# Interface swaps in an antibody Fv against a Phenylobacterium helix-hairpin-helix protein

The target, a helix-hairpin-helix domain-containing protein from Phenylobacterium: MVDLNSASLDELQTLPGVDLRTAYDLLLWRPYLTWDEVGFVPGFDGPRVTELQSAGAAVGLPREPSWLVAERREA

The starting antibody Fv: VH: QVQLVQSGAEVKKPGASVKVSCKAFGYSFLYLYIHWVRQAPGQGLEWVGWIYTSSGDTNYAQKFQGRVTMTRDTSISTAYMELSRLRSDDTAVYYCAREGTSLPVPHIWGQGTMVTVSS VL: DIQMTQSPSSVSASVGDRVTIACRASESVDDDLNWYQQRPGKAPQLLIYAASMLFSGVPSRFSGSGSGTDFTLTINSLQPEDFATYYCQQNYETPFTFGGGTKLEIK

This is the structural model for those sequences.
């Protein structure tokens, strides 16, 4: 189970079609409160989102970040 | 469809305060940061601070500490920046910008609000 | 505060040219370096984040490189729409400071 709101760059890259560049885009567009919001990420059309869901990706509760910038860098 | 829309231009006298609004459309207005960045005419970009939408926690650049207040109203998906004791060198376009919780990269920007401070 | 020094402050170039813009941080910012494009009268738009990650929808003629203190934005085969001002920004620690900007003009 790969949670799109908390997975690391390495964990995200286990999803189909997600390379490092795509994993960074997924971090950039966090948080996701619904699967519809994943579709706002450029390149994530309906079929692509469906493929992620079939591969066991999840949209869990977003993590409360620390105000410390270093902790916010963690996926 | 995802955008930030800011309040209109303001003209103020020295010593007054200004409050600029920034309304979010198309996204949930929780678990994210709204940054404020200003640009004096013909000058570069200057980071003012950010507010975390869920808690209201803020971080201000030291230059603005004591004069800036950032707030939000999550029920209307709106962030605010108030700058007090205005002086002529506060004349600038003030931008809001959104970042998410994992990368502190402002990537969706409002259209800007011109604040002019003159006698 | 981390100081960002950007050079050159302006450059004149022709369509088709290759343009390189430099950004130097006063202390290491790892890969936490963004590049923005700003057209006159418009808000900044993200081009590159994490030093080298091209934001989706940005043409591939833009590229970023560097790590630590020295960073470069490169525009290969300059197009008419690229005439704008470019800013680097570090997002390693608050305040998230910007470079002074590089104005790219057609000549």
């Amino acid at each position: 189970m790969v949670d799109l709101n908390s997975a690391s760059l390495d964990e995200l890259q286990t999803l189909p079609g997600v390379d490092l560049r795509t994993a960074y885009d997924l971090l950039l567009w966090r948080p996701y409160l619904t699967w519809d919001e994943v579709g706002f990420v450029p390149g994530f059309d309906g079929p692509r989102v469906t493929e992620l869901q079939s591969a066991g990706a999840a949209v869990g509760l977003p993590r409360e970040p620390s105000w410390l910038v270093a902790e916010r860098r963690e996926a | 469809q995802v955008q930030l829309v800011q309040s209109g231009a303001e003209v103020k006298k020295p010593g007054a305060s200004v409050k600029v609004s920034c309304k979010a459309f198309g996204y949930s207005f929780l678990y994210l940061y709204i940054h404020w960045v200003r640009q004096a005419p013909g000058q570069g970009l200057e980071w003012v601070g950010w507010i975390y939408t869920s808690s209201g926690d803020t971080n201000y650049a030291q230059k603005f500490q004591g004069r800036v207040t950032m707030t939000r109203d999550t029920s209307i998906s709106t962030a605010y920046m108030e700058l007090s004791r205005l002086r002529s060198d506060d004349t600038a376009v003030y931008y809001c910008a959104r970042e998410g919780t994992s990368l502190p990269v402002p990537h969706i920007w409002g259209q800007g609000t011109m604040v002019t401070v003159s006698s | 505060d981390i100081q960002m020094t950007q050079s050159p402050s302006s450059v004149s170039a022709s369509v088709g040219d290759r343009v390189t813009i430099a950004c130097r941080a006063s202390e290491s910012v790892d890969d936490d370096l963004n590049w923005y494009q700003q057209r006159p009268g418009k808000a900044p738009q993200l081009l590159i984040y994490a030093a080298s990650m091209l934001f989706s929808g940005v043409p591939s003629r833009f590229s970023g490189s560097g790590s630590g203190t020295d960073f470069t934005l490169t525009i290969n085969s300059l197009q008419p729409e690229d005439f704008a001002t470019y800013y680097c920004q570090q997002n390693y620690e608050t305040p998230f400071t910007f470079g002074g900007g590089t104005k790219l003009e057609i000549k």

All structures here are predicted, and every effect on binding is computed from them rather than measured. Numbering is sequential along each chain and follows no antibody scheme. Binder residues are marked heavy or light, and unmarked residues belong to the target. Each round is compared with the incumbent, the best design so far.

The site combines a largely hydrophobic helical surface (Y24, L27, L28, W29 and F40) with loops bearing P31, L33, P62, P65 and W67. Its charged residues include D25, R30, E37, E64, R72 and R73. At the start, CDR-H3 and CDR-L2 converge on L28 and W29, CDR-H1 lies against L33 and F40, and CDR-H2 meets the loop around P65.

## 1. Heavy D57N and heavy T101S

Heavy D57 in CDR-H2 has no steady partner on the target, while heavy T101 in CDR-H3 rests against P65. Together, the swaps are predicted to stabilize the complex, and both are carried forward.

Heavy N57 now lies against W67, and the backbone of heavy S101 hydrogen-bonds to that of R30. A neutral amide may suit the tryptophan surface, and an unbranched serine may let the loop settle closer, but the round does not separate these effects.

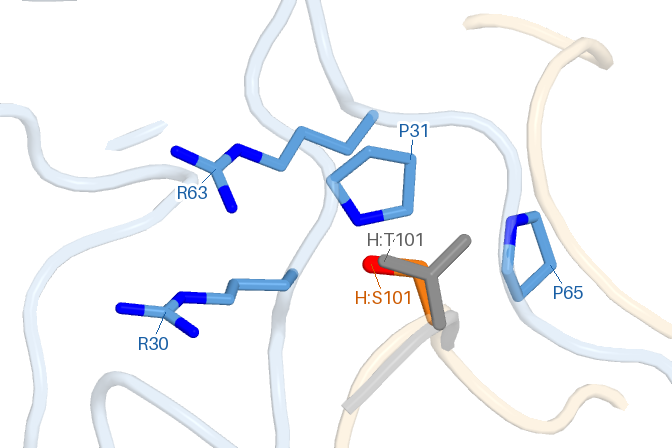
Heavy T101S near R30, P31 and P65, with the old side chain in gray, the new one in orange and target residues in blue. Here and below, any dashes link polar atoms that lie close in one sampled model; the description keeps to bonds found in a majority of the models.

## 2. Heavy Y27R, light F55L and light N91D

Heavy Y27 in CDR-H1 contacts F40, light F55 in CDR-L2 covers L28 and W29, and light N91 in CDR-L3 grazes R73. Predicted stability is essentially unchanged, so the incumbent stays.

Heavy R27 retains F40 and adds a salt bridge to E37 and hydrogen bonds to the W29 and P31 backbone. However, light L55 only brushes R21 and L28, light D91 has no steady contact, and the pose shifts, losing heavy-chain contacts with E64 and R72. The gains and losses may cancel.

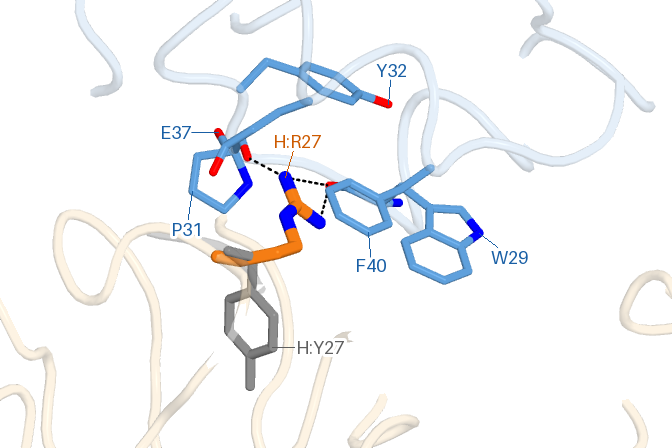
Heavy Y27R beside target W29, P31, E37 and F40.

## 3. Heavy N57D, heavy G100Y and light Y92N

Heavy N57 contacts W67, and heavy G100 in CDR-H3 lightly touches L28, R30, P31 and R72. Light Y92 in CDR-L3 lies against R73 and hydrogen-bonds to it through its own backbone. The combination is predicted to destabilize the complex severely and is discarded.

The binder can no longer be placed reliably, so no new contacts can be assigned. A tyrosine may not fit where a glycine sits so near the target, although the other swaps could contribute.

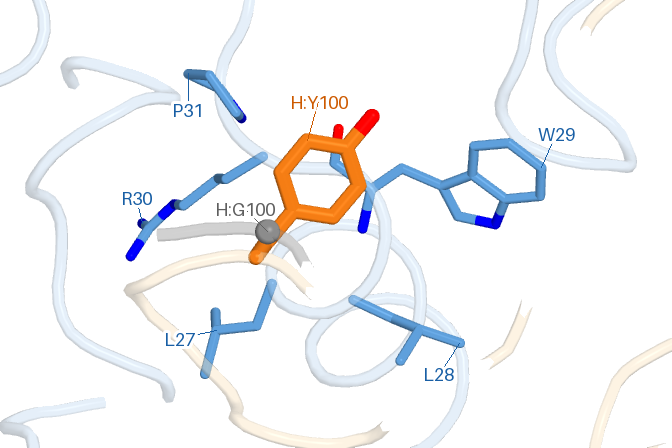
Heavy G100Y with the target stretch from L27 to P31.

## 4. Heavy Y31S

In CDR-H1, heavy Y31 spans P31, L33, P62 and E64. Serine here is predicted to destabilize the complex, and the tyrosine is retained.

Heavy S31 reaches only P31. Hydrogen bonds from heavy Y52 to E64 and from heavy S102 to R30 also disappear, as does the contact of heavy Y33 with P65. The cost may reflect these wider rearrangements as well as the smaller side chain.

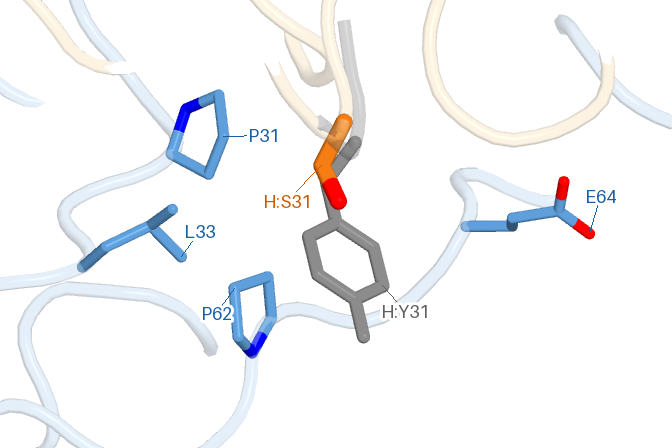
Heavy Y31S among target P31, L33, P62 and E64.

## 5. Heavy E99S

Heavy E99 in CDR-H3 forms a salt bridge with R72. Its replacement is predicted to stabilize the complex greatly, giving a new incumbent.

The contacts do not explain this result. Heavy S99 has no steady target partner, and other interactions with R72, E64 and R30 are lost. One possibility is that stripping water from the glutamate costs more than its salt bridge returns.

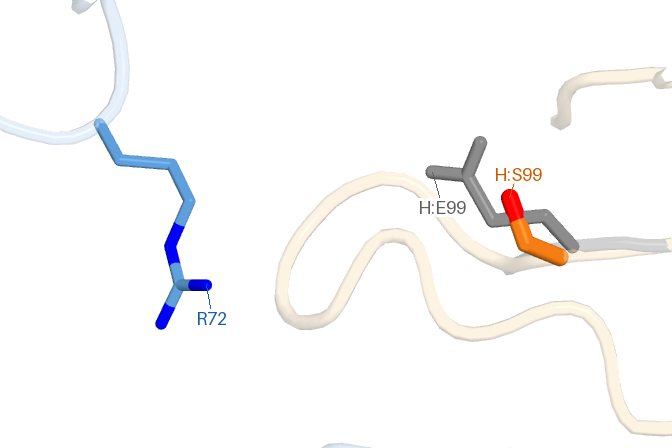
Heavy E99S and target R72.

## 6. Heavy Y31A

In the incumbent, heavy Y31 covers P31, L33 and P62. Alanine is predicted neither to stabilize nor to destabilize the complex appreciably, and it is not adopted.

Heavy A31 still touches P31 and P62, while heavy S55 and heavy N57 gain hydrogen bonds to E64, which may compensate for the missing ring. The contrast with round 4 could reflect either alanine's nonpolar character or the changed background, which now includes heavy S99.

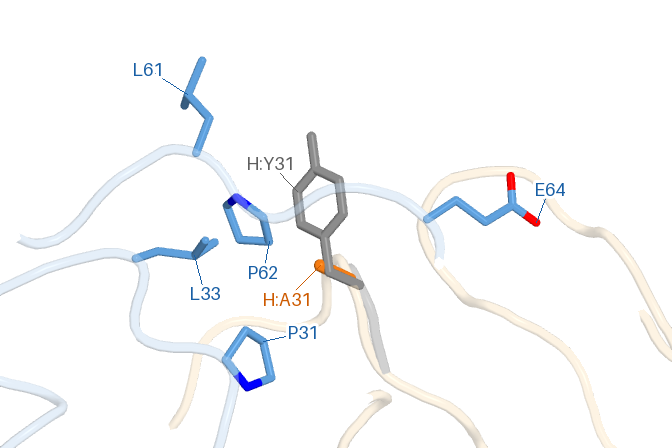
Heavy Y31A with target P31, L33, L61, P62 and E64.

## 7. Light Y92I

Light Y92 now makes only glancing contact with R73. The swap leaves predicted stability about level, and tyrosine stays.

Light I92 rests on R72 and forms a backbone-to-backbone hydrogen bond with R73, while light E27 gains a salt bridge to R72. Extra contacts with these loop arginines may be worth little because such residues are often mobile and well hydrated.

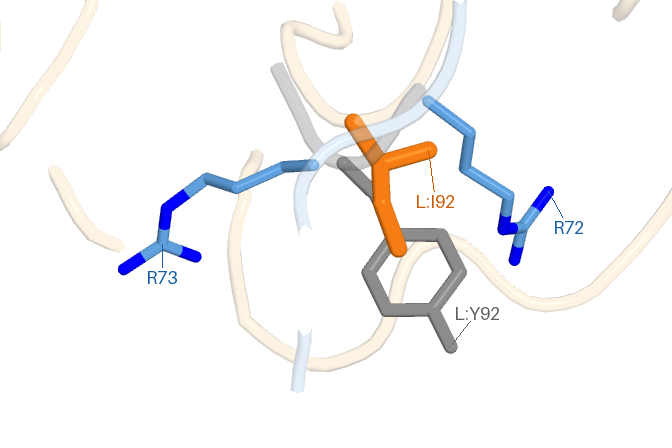
Light Y92I next to target R72 and R73.

## 8. Heavy L103E, heavy H107D and light N91S

Within CDR-H3, heavy L103 contacts L27 and L28, and heavy H107 contacts L28 and W29. Light N91 has no steady partner. A large destabilization is predicted, and none of the swaps is kept.

Heavy E103 stays against the leucines and gains a salt bridge to R73, but heavy D107 scarcely reaches L28, and heavy I108 loses W29. Light S91 remains out of contact. The likely cost is placing carboxylates on a hydrophobic patch, though no single swap is isolated.

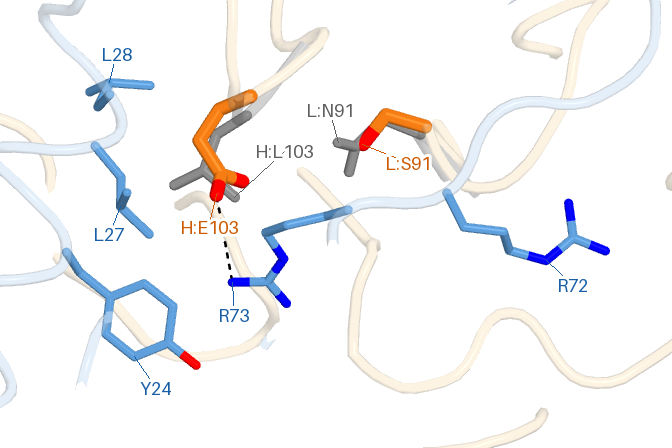
Heavy L103E and light N91S with target Y24, L27, L28, R72 and R73.

## 9. Heavy H107V

Heavy H107, lying against L28 and W29, is now changed alone. The modelled complex is about as stable as before, so the incumbent stands.

Heavy V107 covers the same residues, and heavy Y31 picks up L61. The imidazole ring appears dispensable when another uncharged side chain fills its place.

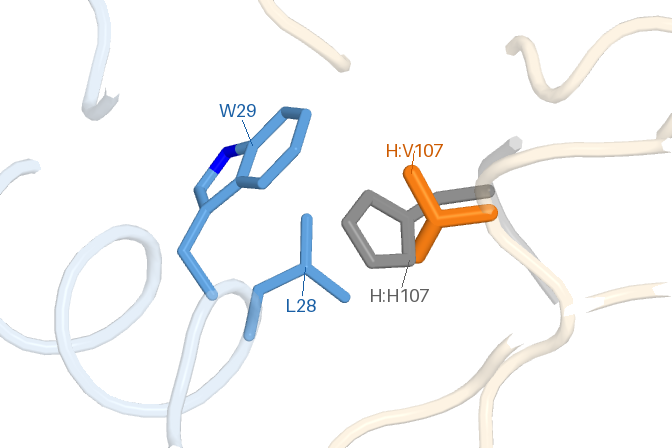
Heavy H107V against target L28 and W29.

## 10. Heavy N57D

Heavy N57 has no steady target contact in the incumbent, and this swap restores the starting residue. No real change in stability is predicted, and asparagine remains.

Heavy D57 merely brushes L68. The position seems peripheral in this background, which cautions against attributing the outcome of round 1 or round 3 to it.

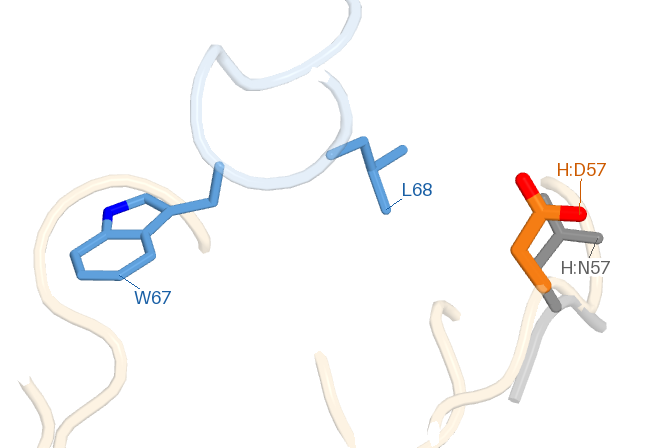
Heavy N57D near target W67 and L68.

## 11. Heavy P104Q, heavy H107N and light F55Y

Heavy P104 in CDR-H3 lacks a steady partner, heavy H107 contacts L28 and W29, and light F55 now contacts only L28. These swaps are jointly predicted to stabilize the complex, and all enter the incumbent.

Light Y55 covers both L28 and W29, heavy N107 keeps L28, and heavy Q104 grazes E71. Elsewhere, heavy R98 gains a hydrogen bond to the L28 backbone, heavy S101 recovers its backbone bond with R30, and heavy Y52 meets W67. Removing the proline may let CDR-H3 reseat while the tyrosine extends aromatic coverage, but the credit belongs to the set.

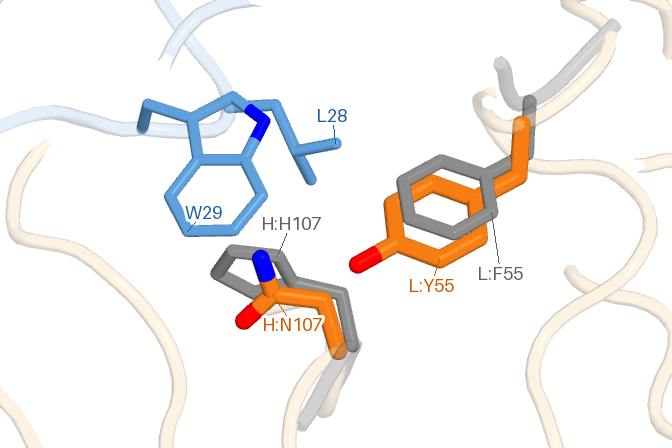
Light F55Y and heavy H107N beside target L28 and W29.

## 12. Heavy R98W

At the base of CDR-H3, heavy R98 hydrogen-bonds to the backbone of L28, W29 and R30. Tryptophan is predicted to destabilize the complex, so arginine is kept.

Heavy W98 lies against W29 without those bonds, and heavy N107 loses L28. Backbone carbonyls at the end of a helix are often free to accept hydrogen bonds, and arginine's guanidinium group probably serves them better than an indole can.

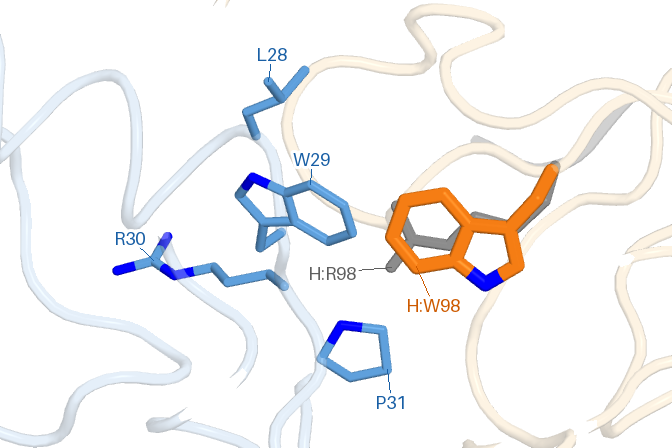
Heavy R98W with target L28, W29, R30 and P31.

## 13. Light L54Q

Light L54 in CDR-L2 uses its backbone to hydrogen-bond with R21. Predicted stability holds steady, and the swap is not carried forward.

Light Q54 makes the same bond, which presumably depends little on the side chain.

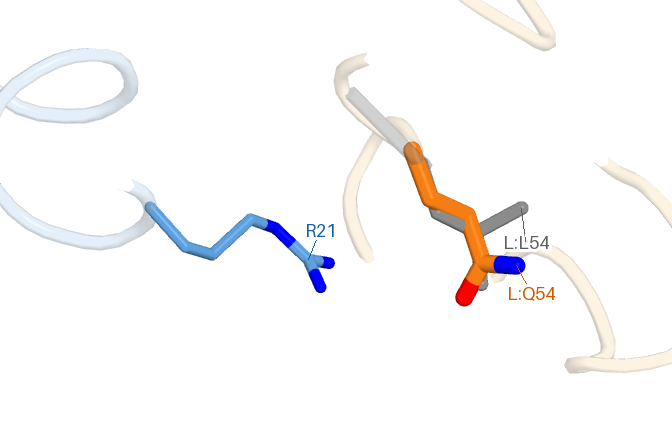
Light L54Q and target R21.

## 14. Heavy G26M and heavy Y52N

Heavy G26 in CDR-H1 just reaches F40. Heavy Y52 in CDR-H2 hydrogen-bonds to E64 and rests on P65 and W67. The pair is predicted to destabilize the complex and is dropped.

Heavy M26 finds no steady partner, and heavy N52 only skims E64 and P65. Heavy V2 also loses F40, and heavy L32 loses P31, although heavy Y27 gains E37. Loss of the tyrosine's reach is a plausible cause, as is a disturbance of CDR-H1 once its glycine is replaced.

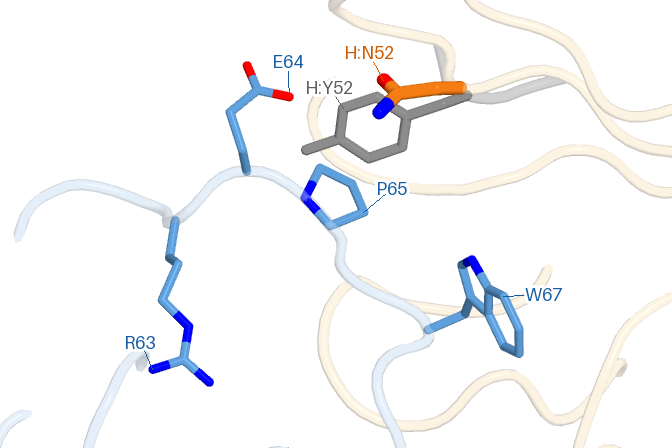
Heavy Y52N alongside target R63, E64, P65 and W67.

## 15. Heavy S101E and light M53I

Heavy S101 shares a backbone hydrogen bond with R30, and light M53 in CDR-L2 contacts R21 and Y24. The computed effect on stability is negligible, leaving the incumbent in place.

Heavy E101 trades the backbone bond for a salt bridge with R63 and contact with P65. Light I53 keeps only Y24, and light Y55 loses W29. The new interactions may simply offset those lost.

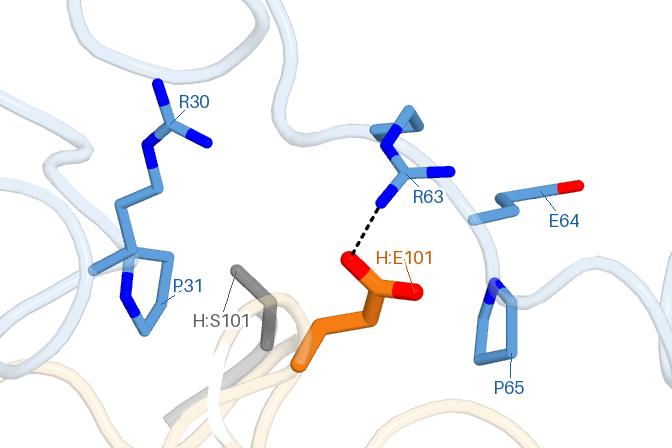
Heavy S101E with target R30, P31, R63 and P65.

## 16. Heavy S28G, heavy R98G and light S56F

Heavy S28 in CDR-H1 touches L33 and hydrogen-bonds to E37 through both side chain and backbone. Heavy R98 engages the backbone from L28 to R30, and light S56 in CDR-L2 touches P42. The set is predicted to destabilize the complex sharply and is rejected.

Heavy G28 only grazes E37 and F40, and heavy G98 has no steady contact. Light F56 keeps P42 and adds G43, while heavy Y52 and heavy N57 lose W67. The missing polar anchors probably dominate, in line with round 12, but individual contributions are unresolved.

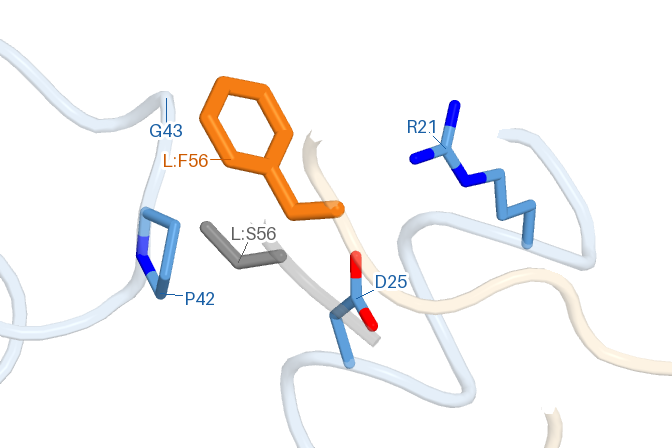
Light S56F near target R21, D25, P42 and G43.

## The resulting design

The best design overall is the incumbent from round 11: VH: QVQLVQSGAEVKKPGASVKVSCKAFGYSFLYLYIHWVRQAPGQGLEWVGWIYTSSGNTNYAQKFQGRVTMTRDTSISTAYMELSRLRSDDTAVYYCARSGSSLQVPNIWGQGTMVTVSS VL: DIQMTQSPSSVSASVGDRVTIACRASESVDDDLNWYQQRPGKAPQLLIYAASMLYSGVPSRFSGSGSGTDFTLTINSLQPEDFATYYCQQNYETPFTFGGGTKLEIK

It carries heavy D57N, heavy E99S, heavy T101S, heavy P104Q, heavy H107N and light F55Y. Together, these swaps are predicted to stabilize the complex greatly relative to the start, and the interface is modelled with confidence.

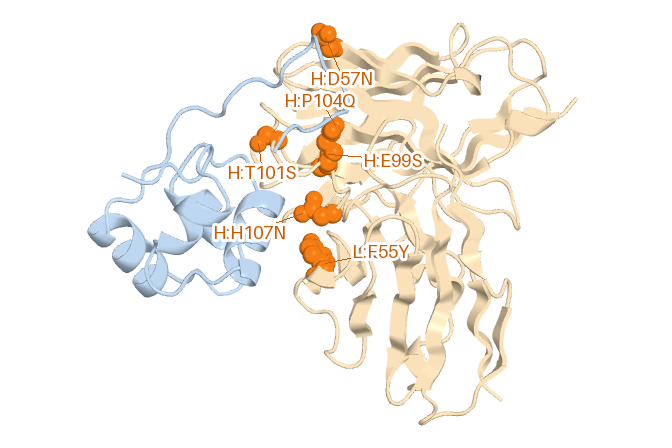
The whole final complex, with the target in pale blue, the binder in pale orange and side chains that differ from the start as orange spheres.

## What the target wants from a binder

The predictions favor uncharged coverage of Y24, L27, L28 and W29. Aliphatic heavy L103, heavy V105 and heavy I108 supply it together with aromatic light Y49 and light Y55. Heavy position 107 accommodates histidine, valine or, as part of the round 11 set, asparagine.

Around this patch, the favored design places hydrogen-bonding groups: arginine at heavy 98 for the L28 to R30 backbone, serine at heavy 28 for E37, and tyrosine at heavy 52 for E64, with its ring on P65 and W67. Of these, only the arginine is tested alone. The clearest single gain comes from a small, neutral serine in place of glutamate at heavy 99. At heavy 31, tyrosine or alanine serves, whereas serine fares worse in the background tested.

The predictions argue against replacing heavy R98 and, on the weaker evidence of combined swaps, against acids at heavy 103 and 107, bulk at heavy 100 and shorter side chains at heavy 28 and 52. Added salt bridges to E37, R63, R72 or R73 never accompany an improvement, so the models favor preserving hydrophobic coverage and the polar anchors over adding charge pairs.